The binder covers a patch of strands and adjoining loops on large ribosomal subunit protein uL24 from unclassified Ignavibacteriota. The surface is largely polar, with glutamate, lysine and arginine side chains set among several glycines. The binder is a nanobody (VHH). All structures and outcomes here are predictions from models, and none has been checked by experiment.

Target sequence: MKLKIKKGDTVQVITGVDKGKEGRVLEIYPSKMKVLVEGVNEKIKHEKPSQQNQQGGRVTKSAPLHYSNVKLIQSK

Starting nanobody: DVQLQESGGGLVQAGGSLRLSCAASGSTFGITMMGWWRQAPGKEREFVARIWIDGGIRLADSVKGRFTISIDSAENTLALQMNRLKPEDTAVYYCFALRGSYYWGQGTQVTVSS

Modelled complex:
Amino acid sequence: MKLKIKKGDTVQVITGVDKGKEGRVLEIYPSKMKVLVEGVNEKIKHEKPSQQNQQGGRVTKSAPLHYSNVKLIQSK
Amino acid sequence: DVQLQESGGGLVQAGGSLRLSCAASGSTFGITMMGWWRQAPGKEREFVARIWIDGGIRLADSVKGRFTISIDSAENTLALQMNRLKPEDTAVYYCFALRGSYYWGQGTQVTVSS
């Protein structure tokens, strides 16, 4: 199946806890049929101190979500 | 992080107008989009309007033609002009901003009496 969504598109989440949120597509993963959307599907992770995060602790990171969970609002 | 404070809510009769404001403070550099959601008692949250900082506007069908969204980027202030208000517009209105993550205000009550 062809993925109609591409990097830079604006999509809206249509299901789940993020339903109704909009965001720009930051990355696509065609082989897994997933997209990474700004501000959507954020996960809280507990990280140990590191070079990039000297304090460690809780960090919020977006994770890719299946494209069936979004609809295209505007093509870039 | 980003802090959002809504104002301008209140009680208004059907057919009336209100103007909501949302002031953004804190780490506001990098905000890409701002907007409004609303939630009436016993209902799911409902998208109302959003504006990308580059000018792209989208309004929910239920408010199109009655509401206008705008942003003063110099003041980091979002506005929602609500005209021809209906009892169905009664809700708590939440401002949101997107800066890598979504940030939300505390909400302001809008009550439209018939």

Numbering runs sequentially along each chain, not by an antibody scheme. In the starting design, binder residues M33, R50, R58 and Y102 gather around target E22. CDR2 also covers target T10, G23 and R24, while CDR3 lies along target E38, G39 and E42. From the framework, W37 rests on target G20 and K21, and E44 forms a salt bridge with target K19.

Every mutation is in the binder. Each variant is made from, and compared with, the baseline, meaning the best design so far.

## Variant 1

R50F, L98M and S101K together greatly reduce predicted binding. In the baseline, R50 forms a salt bridge with target E22, L98 lies against target E38, and S101 hydrogen-bonds to target E42. The variant has no reliable pose. Phenylalanine cannot replace the salt bridge, but any of the mutations could contribute to the loss.

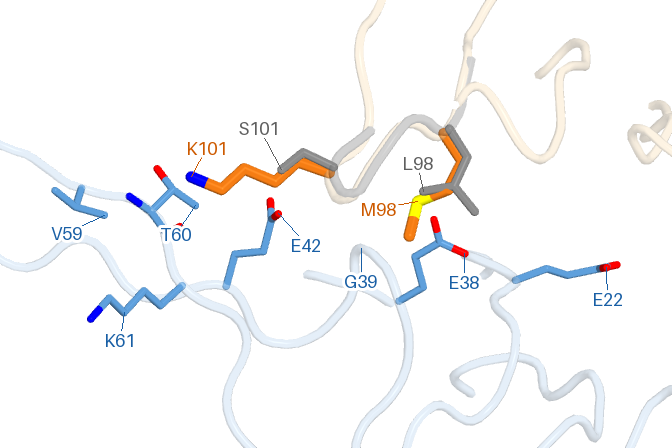
L98M and S101K overlaid on the baseline pose, with old side chains in gray, new ones in orange, and target residues including E38 and E42 in blue. Each close-up shows one of several predicted models, with close polar atoms joined by dashes; the text follows the consensus of the predictions, so the two can differ.

## Variant 2

L98F alone is expected to hurt badly. Leucine in this CDR3 position rests against target E38, and with phenylalanine the binder cannot be placed with confidence. Both residues are hydrophobic, which suggests that side-chain shape matters here.

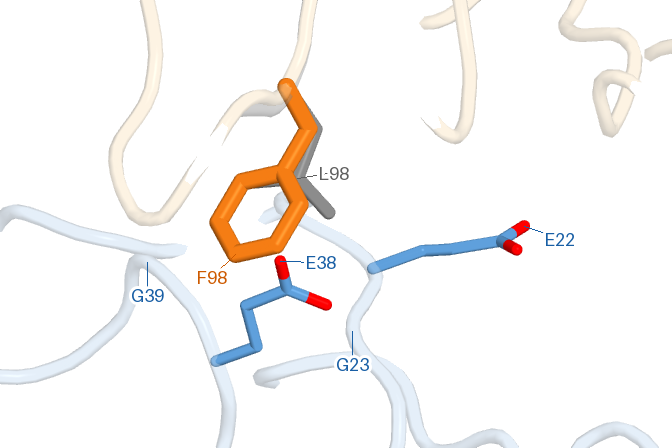
L98F overlaid on the baseline pose near target E22, G23, E38 and G39.

## Variant 3

With T32F and S101L, predicted affinity decreases sharply. T32, in CDR1, only grazes target E38, while S101 offers target E42 a hydroxyl that leucine lacks. Both small polar residues become larger and hydrophobic, but no dependable pose emerges to show which change matters.

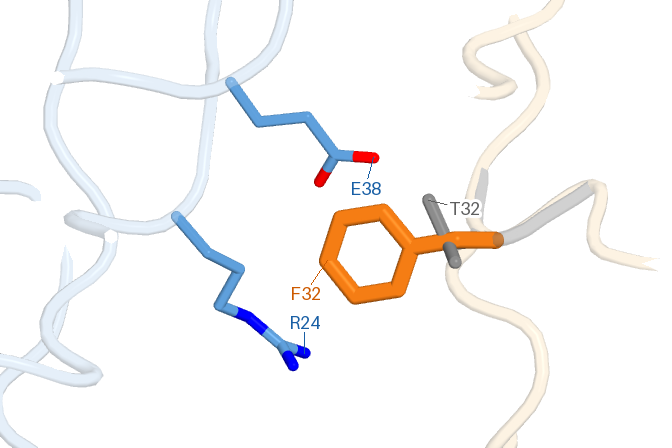
T32F superimposed on the baseline pose beside target R24 and E38.

## Variant 4

The CDR3 combination L98P, R99K and Y102H scores far below the baseline. Originally L98 contacts target E38, R99 brushes it, and Y102 lies on target K21 and G39 while hydrogen-bonding to the backbone of target E22. The new contacts are uncertain. Proline may distort the loop, and histidine may be too short to make tyrosine's hydrogen bond.

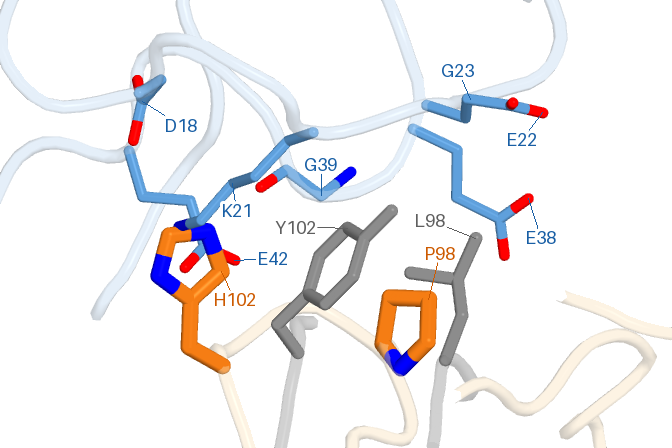
Y102H and L98P overlaid on the baseline pose, with target residues including K21, E22, E38 and G39.

## Variant 5

R50F with Y102N is predicted to be very harmful. Both original residues engage target E22, R50 through a salt bridge and Y102 through a hydrogen bond to its backbone. Disturbing both at once plausibly explains why the variant finds no convincing placement.

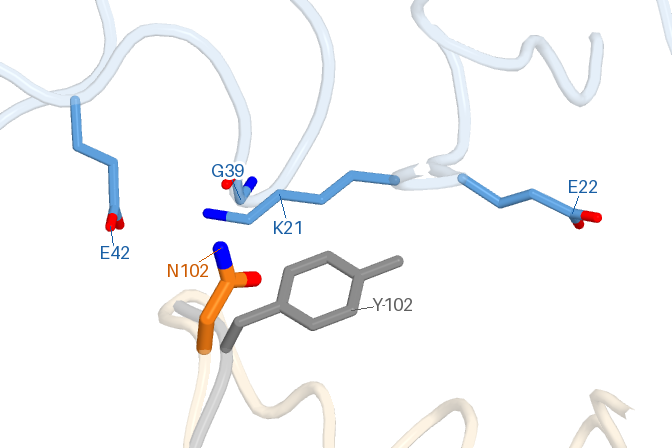
Y102N laid onto the baseline pose near target K21, E22, G39 and E42.

## Variant 6

Pairing L98F with Y102R strongly reduces predicted binding. The baseline's packing against target E38, K21 and G39 gives way to an uncertain pose. Arginine would bring a positive charge near target K21, but L98F is damaging by itself, so the cost of Y102R is unknown.

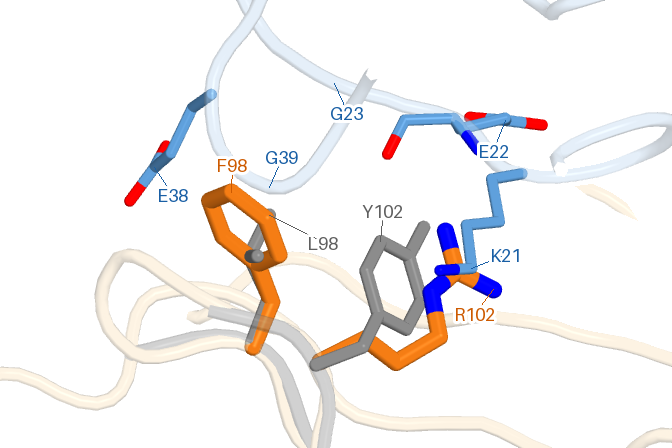
Y102R and L98F overlaid on the baseline pose among target K21, E22, G23, E38 and G39.

## Variant 7

Y102A on its own causes a large decrease in predicted affinity. Alanine has neither the ring that covers target K21 and G39 nor the hydroxyl that reaches the backbone of target E22, and no reliable pose remains. The tyrosine appears to be an anchor, although this mutation does not separate ring from hydroxyl.

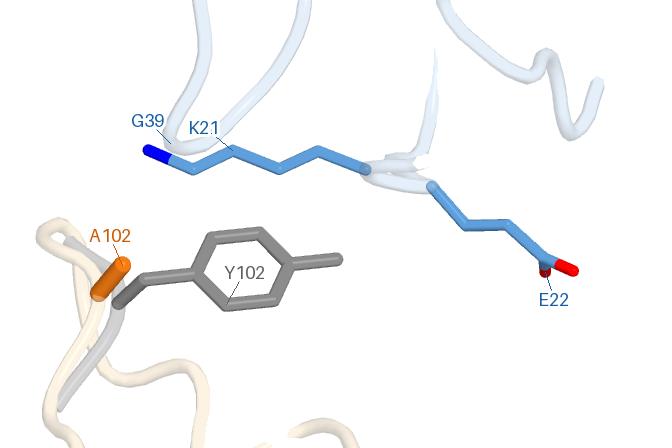
Y102A superimposed on the baseline pose beside target K21, E22 and G39.

## Variant 8

T32S and L98T together score below the baseline. Both original residues touch target E38, T32 only lightly, and the variant's contacts cannot be assigned with confidence. Threonine is shorter and more polar than leucine and may fill position 98 less well, though T32S could also contribute.

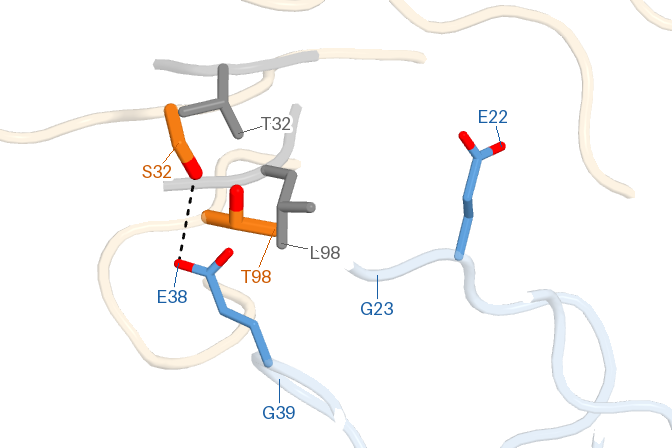
L98T and T32S with target E22, G23, E38 and G39.

## Variant 9

S101L alone leaves predicted binding essentially unchanged. Serine's hydrogen bond to target E42 is replaced by leucine packing against target E42 and T60, and the backbone of binder Y102 gains a hydrogen bond to target E42. The trade looks even, and the starting design remains the baseline. This also points to T32F, alone or in combination, as the source of the loss in variant 3.

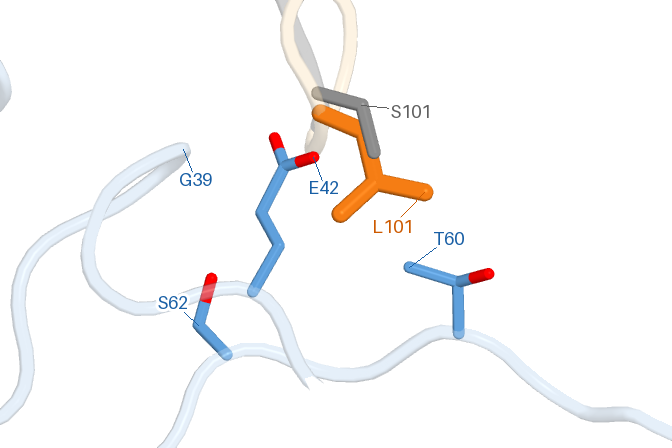
S101L with target G39, E42, T60 and S62.

## Variant 10

R58K with L98Y is expected to hurt. R58 forms a salt bridge with target E22 and leans on target I73; lysine keeps the charge but has less reach and fewer hydrogen-bond donors. Tyrosine puts a bulky ring where L98 meets target E38. The pose is uncertain, and either mutation could be responsible.

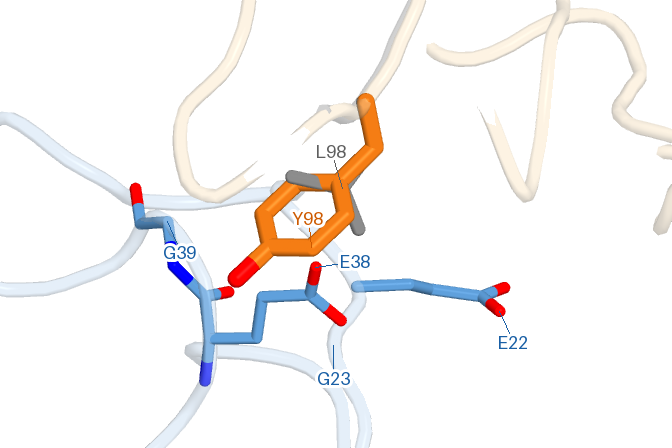
L98Y laid onto the baseline pose near target E22, G23, E38 and G39.

## Variant 11

With M34R, D54E and S101L, predicted binding is improved, and all three enter the baseline. Position 34 has no persistent target contact before or after. E54 keeps the salt bridge that aspartate makes with target R24, using a side chain one carbon longer. L101 again sits against target E42 and T60, with the added backbone hydrogen bond from binder Y102 to target E42.

Because S101L alone is neutral, the gain probably involves M34R, D54E or the combination. The contacts do not explain it.

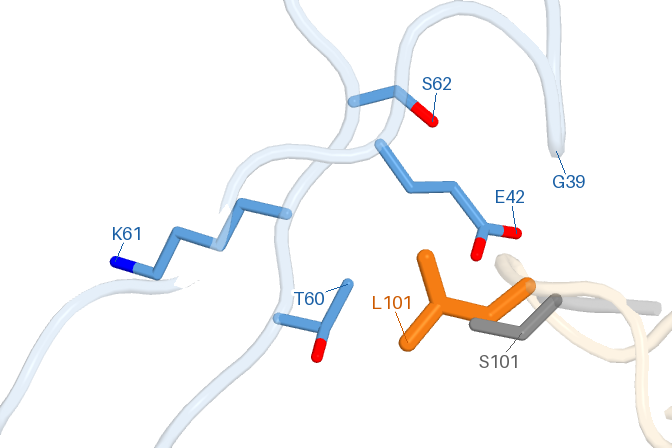
S101L beside target G39, E42, T60, K61 and S62.

## Variant 12

R50S, E54D and Y102F together score far below the new baseline. Serine cannot reproduce the salt bridge from R50 to target E22, and phenylalanine lacks the hydroxyl that bonds to that residue's backbone. E54D shortens the partner of target R24. No trustworthy pose results, and a weaker hold on target E22 is a likely reason.

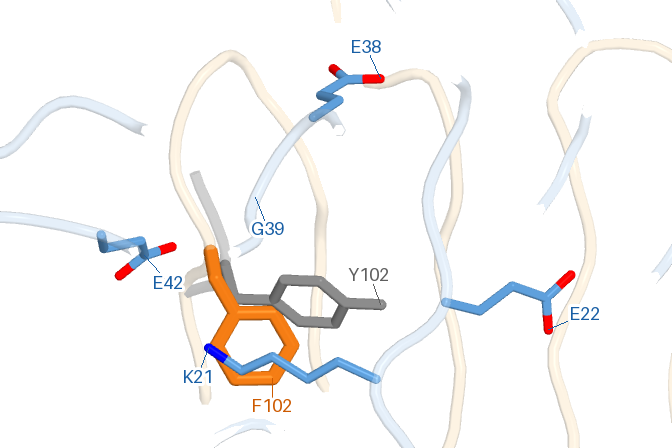
Y102F overlaid on the baseline pose with target K21, E22, E38, G39 and E42.

## Variant 13

Combining W52F, R99P and L101F is predicted to be highly harmful. In the baseline, W52 spans target T10, G23 and R24, R99 skims target E38, and L101 contacts target E42 and T60. The variant's placement is unclear. Proline could reshape CDR3 even from a position with little contact, but neither phenylalanine can be ruled out.

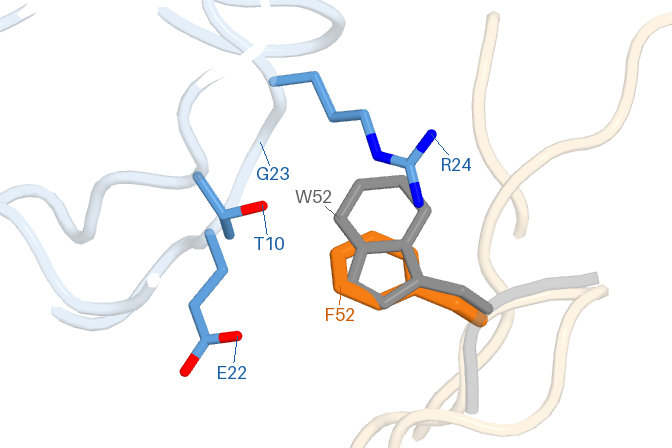
W52F with target T10, E22, G23 and R24.

## Variant 14

E54D with L98Q decreases predicted affinity steeply. The contacts with target R24 and E38 can no longer be modelled reliably. Aspartate at 54 makes the salt bridge in the starting design, so suspicion falls more on glutamine, a polar replacement for leucine's compact hydrocarbon surface.

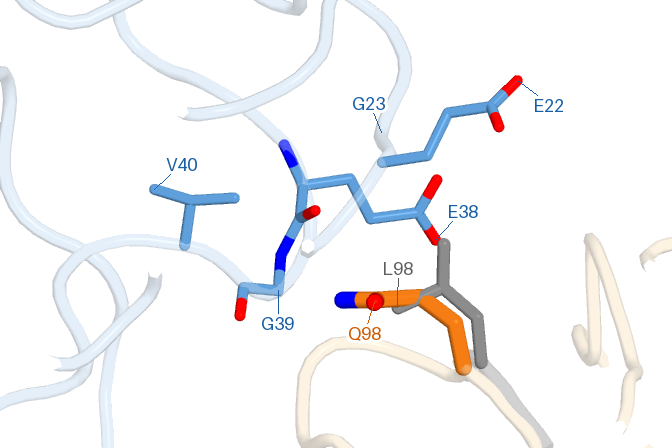
L98Q superimposed on the baseline pose near target E22, G23, E38, G39 and V40.

## Variant 15

M33K and R99K together are expected to hurt severely. M33 lies against target E22, whereas R99 hardly reaches target E38. A lysine near a glutamate might seem attractive, yet the variant has no well-defined pose. Binder R50 and R58 already pair with target E22, so another positive charge may crowd that site, although M33K is not tested alone.

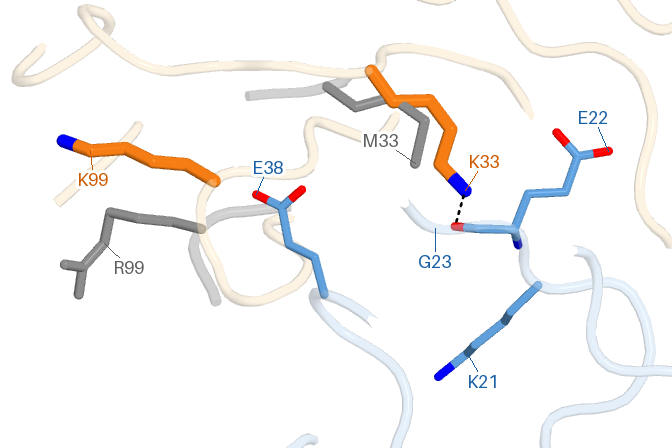
M33K and R99K with target K21, E22, G23 and E38.

## Variant 16

Y102F alone greatly reduces predicted binding. The ring still rests on target K21 and G39, but the hydrogen bond to the backbone of target E22 disappears, as does the one from this residue's own backbone to target E42. Only a hydroxyl has been removed, so ring packing appears insufficient. The hydroxyl probably both satisfies a target backbone group and helps hold CDR3 in position.

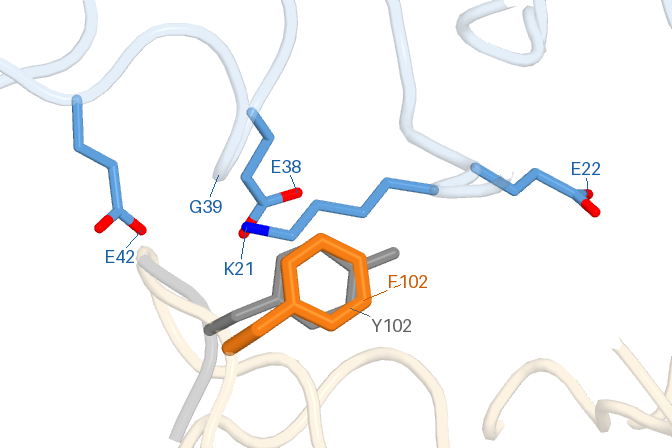
Y102F with target K21, E22, E38, G39 and E42.

## Variant 17

T32F with W52L increases predicted affinity, and both mutations join the baseline. Position 32 exchanges a glancing contact with target E38 for packing against target R24. At 52, tryptophan's coverage of target T10, G23 and R24 shrinks to light contact with target T10 and Q74. Binder E54 also loses its salt bridge to target R24.

T32F accompanies a large predicted loss in variant 3, where W52 is present. One interpretation is that the smaller leucine makes room for F32 to take over as the aromatic partner of target R24. However, the backgrounds also differ at 34 and 54, and W52L is not tested alone.

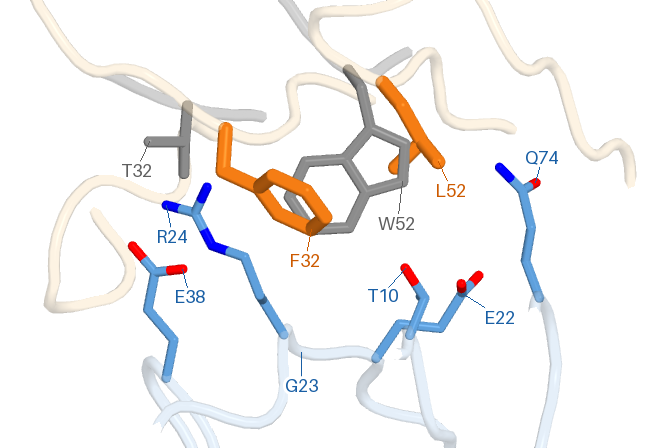
W52L and T32F with target residues including T10, R24, E38 and Q74.

## Variant 18

G56S is predicted to be helpful and is carried forward. Glycine at this CDR2 position makes no lasting contact, whereas serine hydrogen-bonds to target Q74. A small hydroxyl suits the glutamine amide, which can both donate and accept hydrogen bonds, and this added contact is the likely source of the gain.

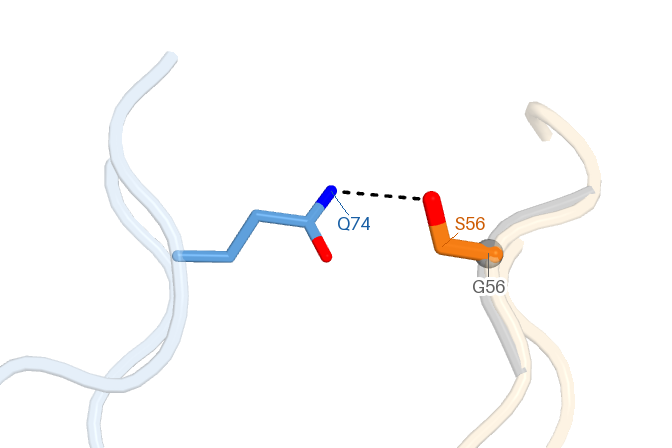
G56S beside target Q74.

## The final design

Variant 18 is the best design overall and scores far above the start. It carries T32F, M34R, W52L, D54E, G56S and S101L.

Final sequence: DVQLQESGGGLVQAGGSLRLSCAASGSTFGIFMRGWWRQAPGKEREFVARILIEGSIRLADSVKGRFTISIDSAENTLALQMNRLKPEDTAVYYCFALRGLYYWGQGTQVTVSS

Its interface is predicted with confidence and retains the original cluster around target E22. Binder E54 now joins S56 in hydrogen-bonding to target Q74. In the framework, R45 bonds to the backbone of target V17, while the starting salt bridge from E44 to target K19 is no longer seen.

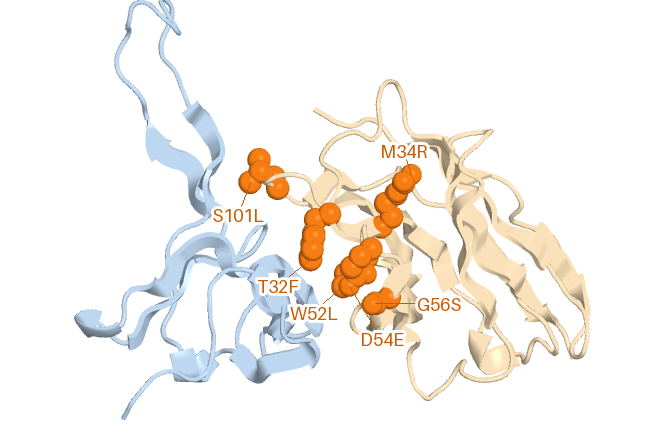
The whole final complex, with the target in pale blue, the binder in pale orange and side chains that differ from the start as orange spheres.

## What this target wants

The predictions most clearly favor tyrosine at binder position 102 and leucine at 98. The tyrosine supplies a ring for target K21 and G39 and a hydroxyl for the backbone of target E22, while the leucine fits against target E38. Between them, the backbone of binder G100 bonds to target E38 and G39. Keeping M33, R50 and R58 around target E22 is also favored, although that evidence comes from combined mutations.

The surrounding positions offer more freedom. The predictions favor a small hydrogen-bonding residue at 56 for target Q74, and phenylalanine at 32 against target R24 when paired with leucine at 52. Position 101 accepts serine or leucine, and R34 and E54 are supported as part of a group.

The predictions argue against replacing L98 or Y102, even conservatively, and against placing F32 alongside W52. More tentatively, they disfavor proline at 98 or 99, lysine at 33, and loss of either arginine that pairs with target E22.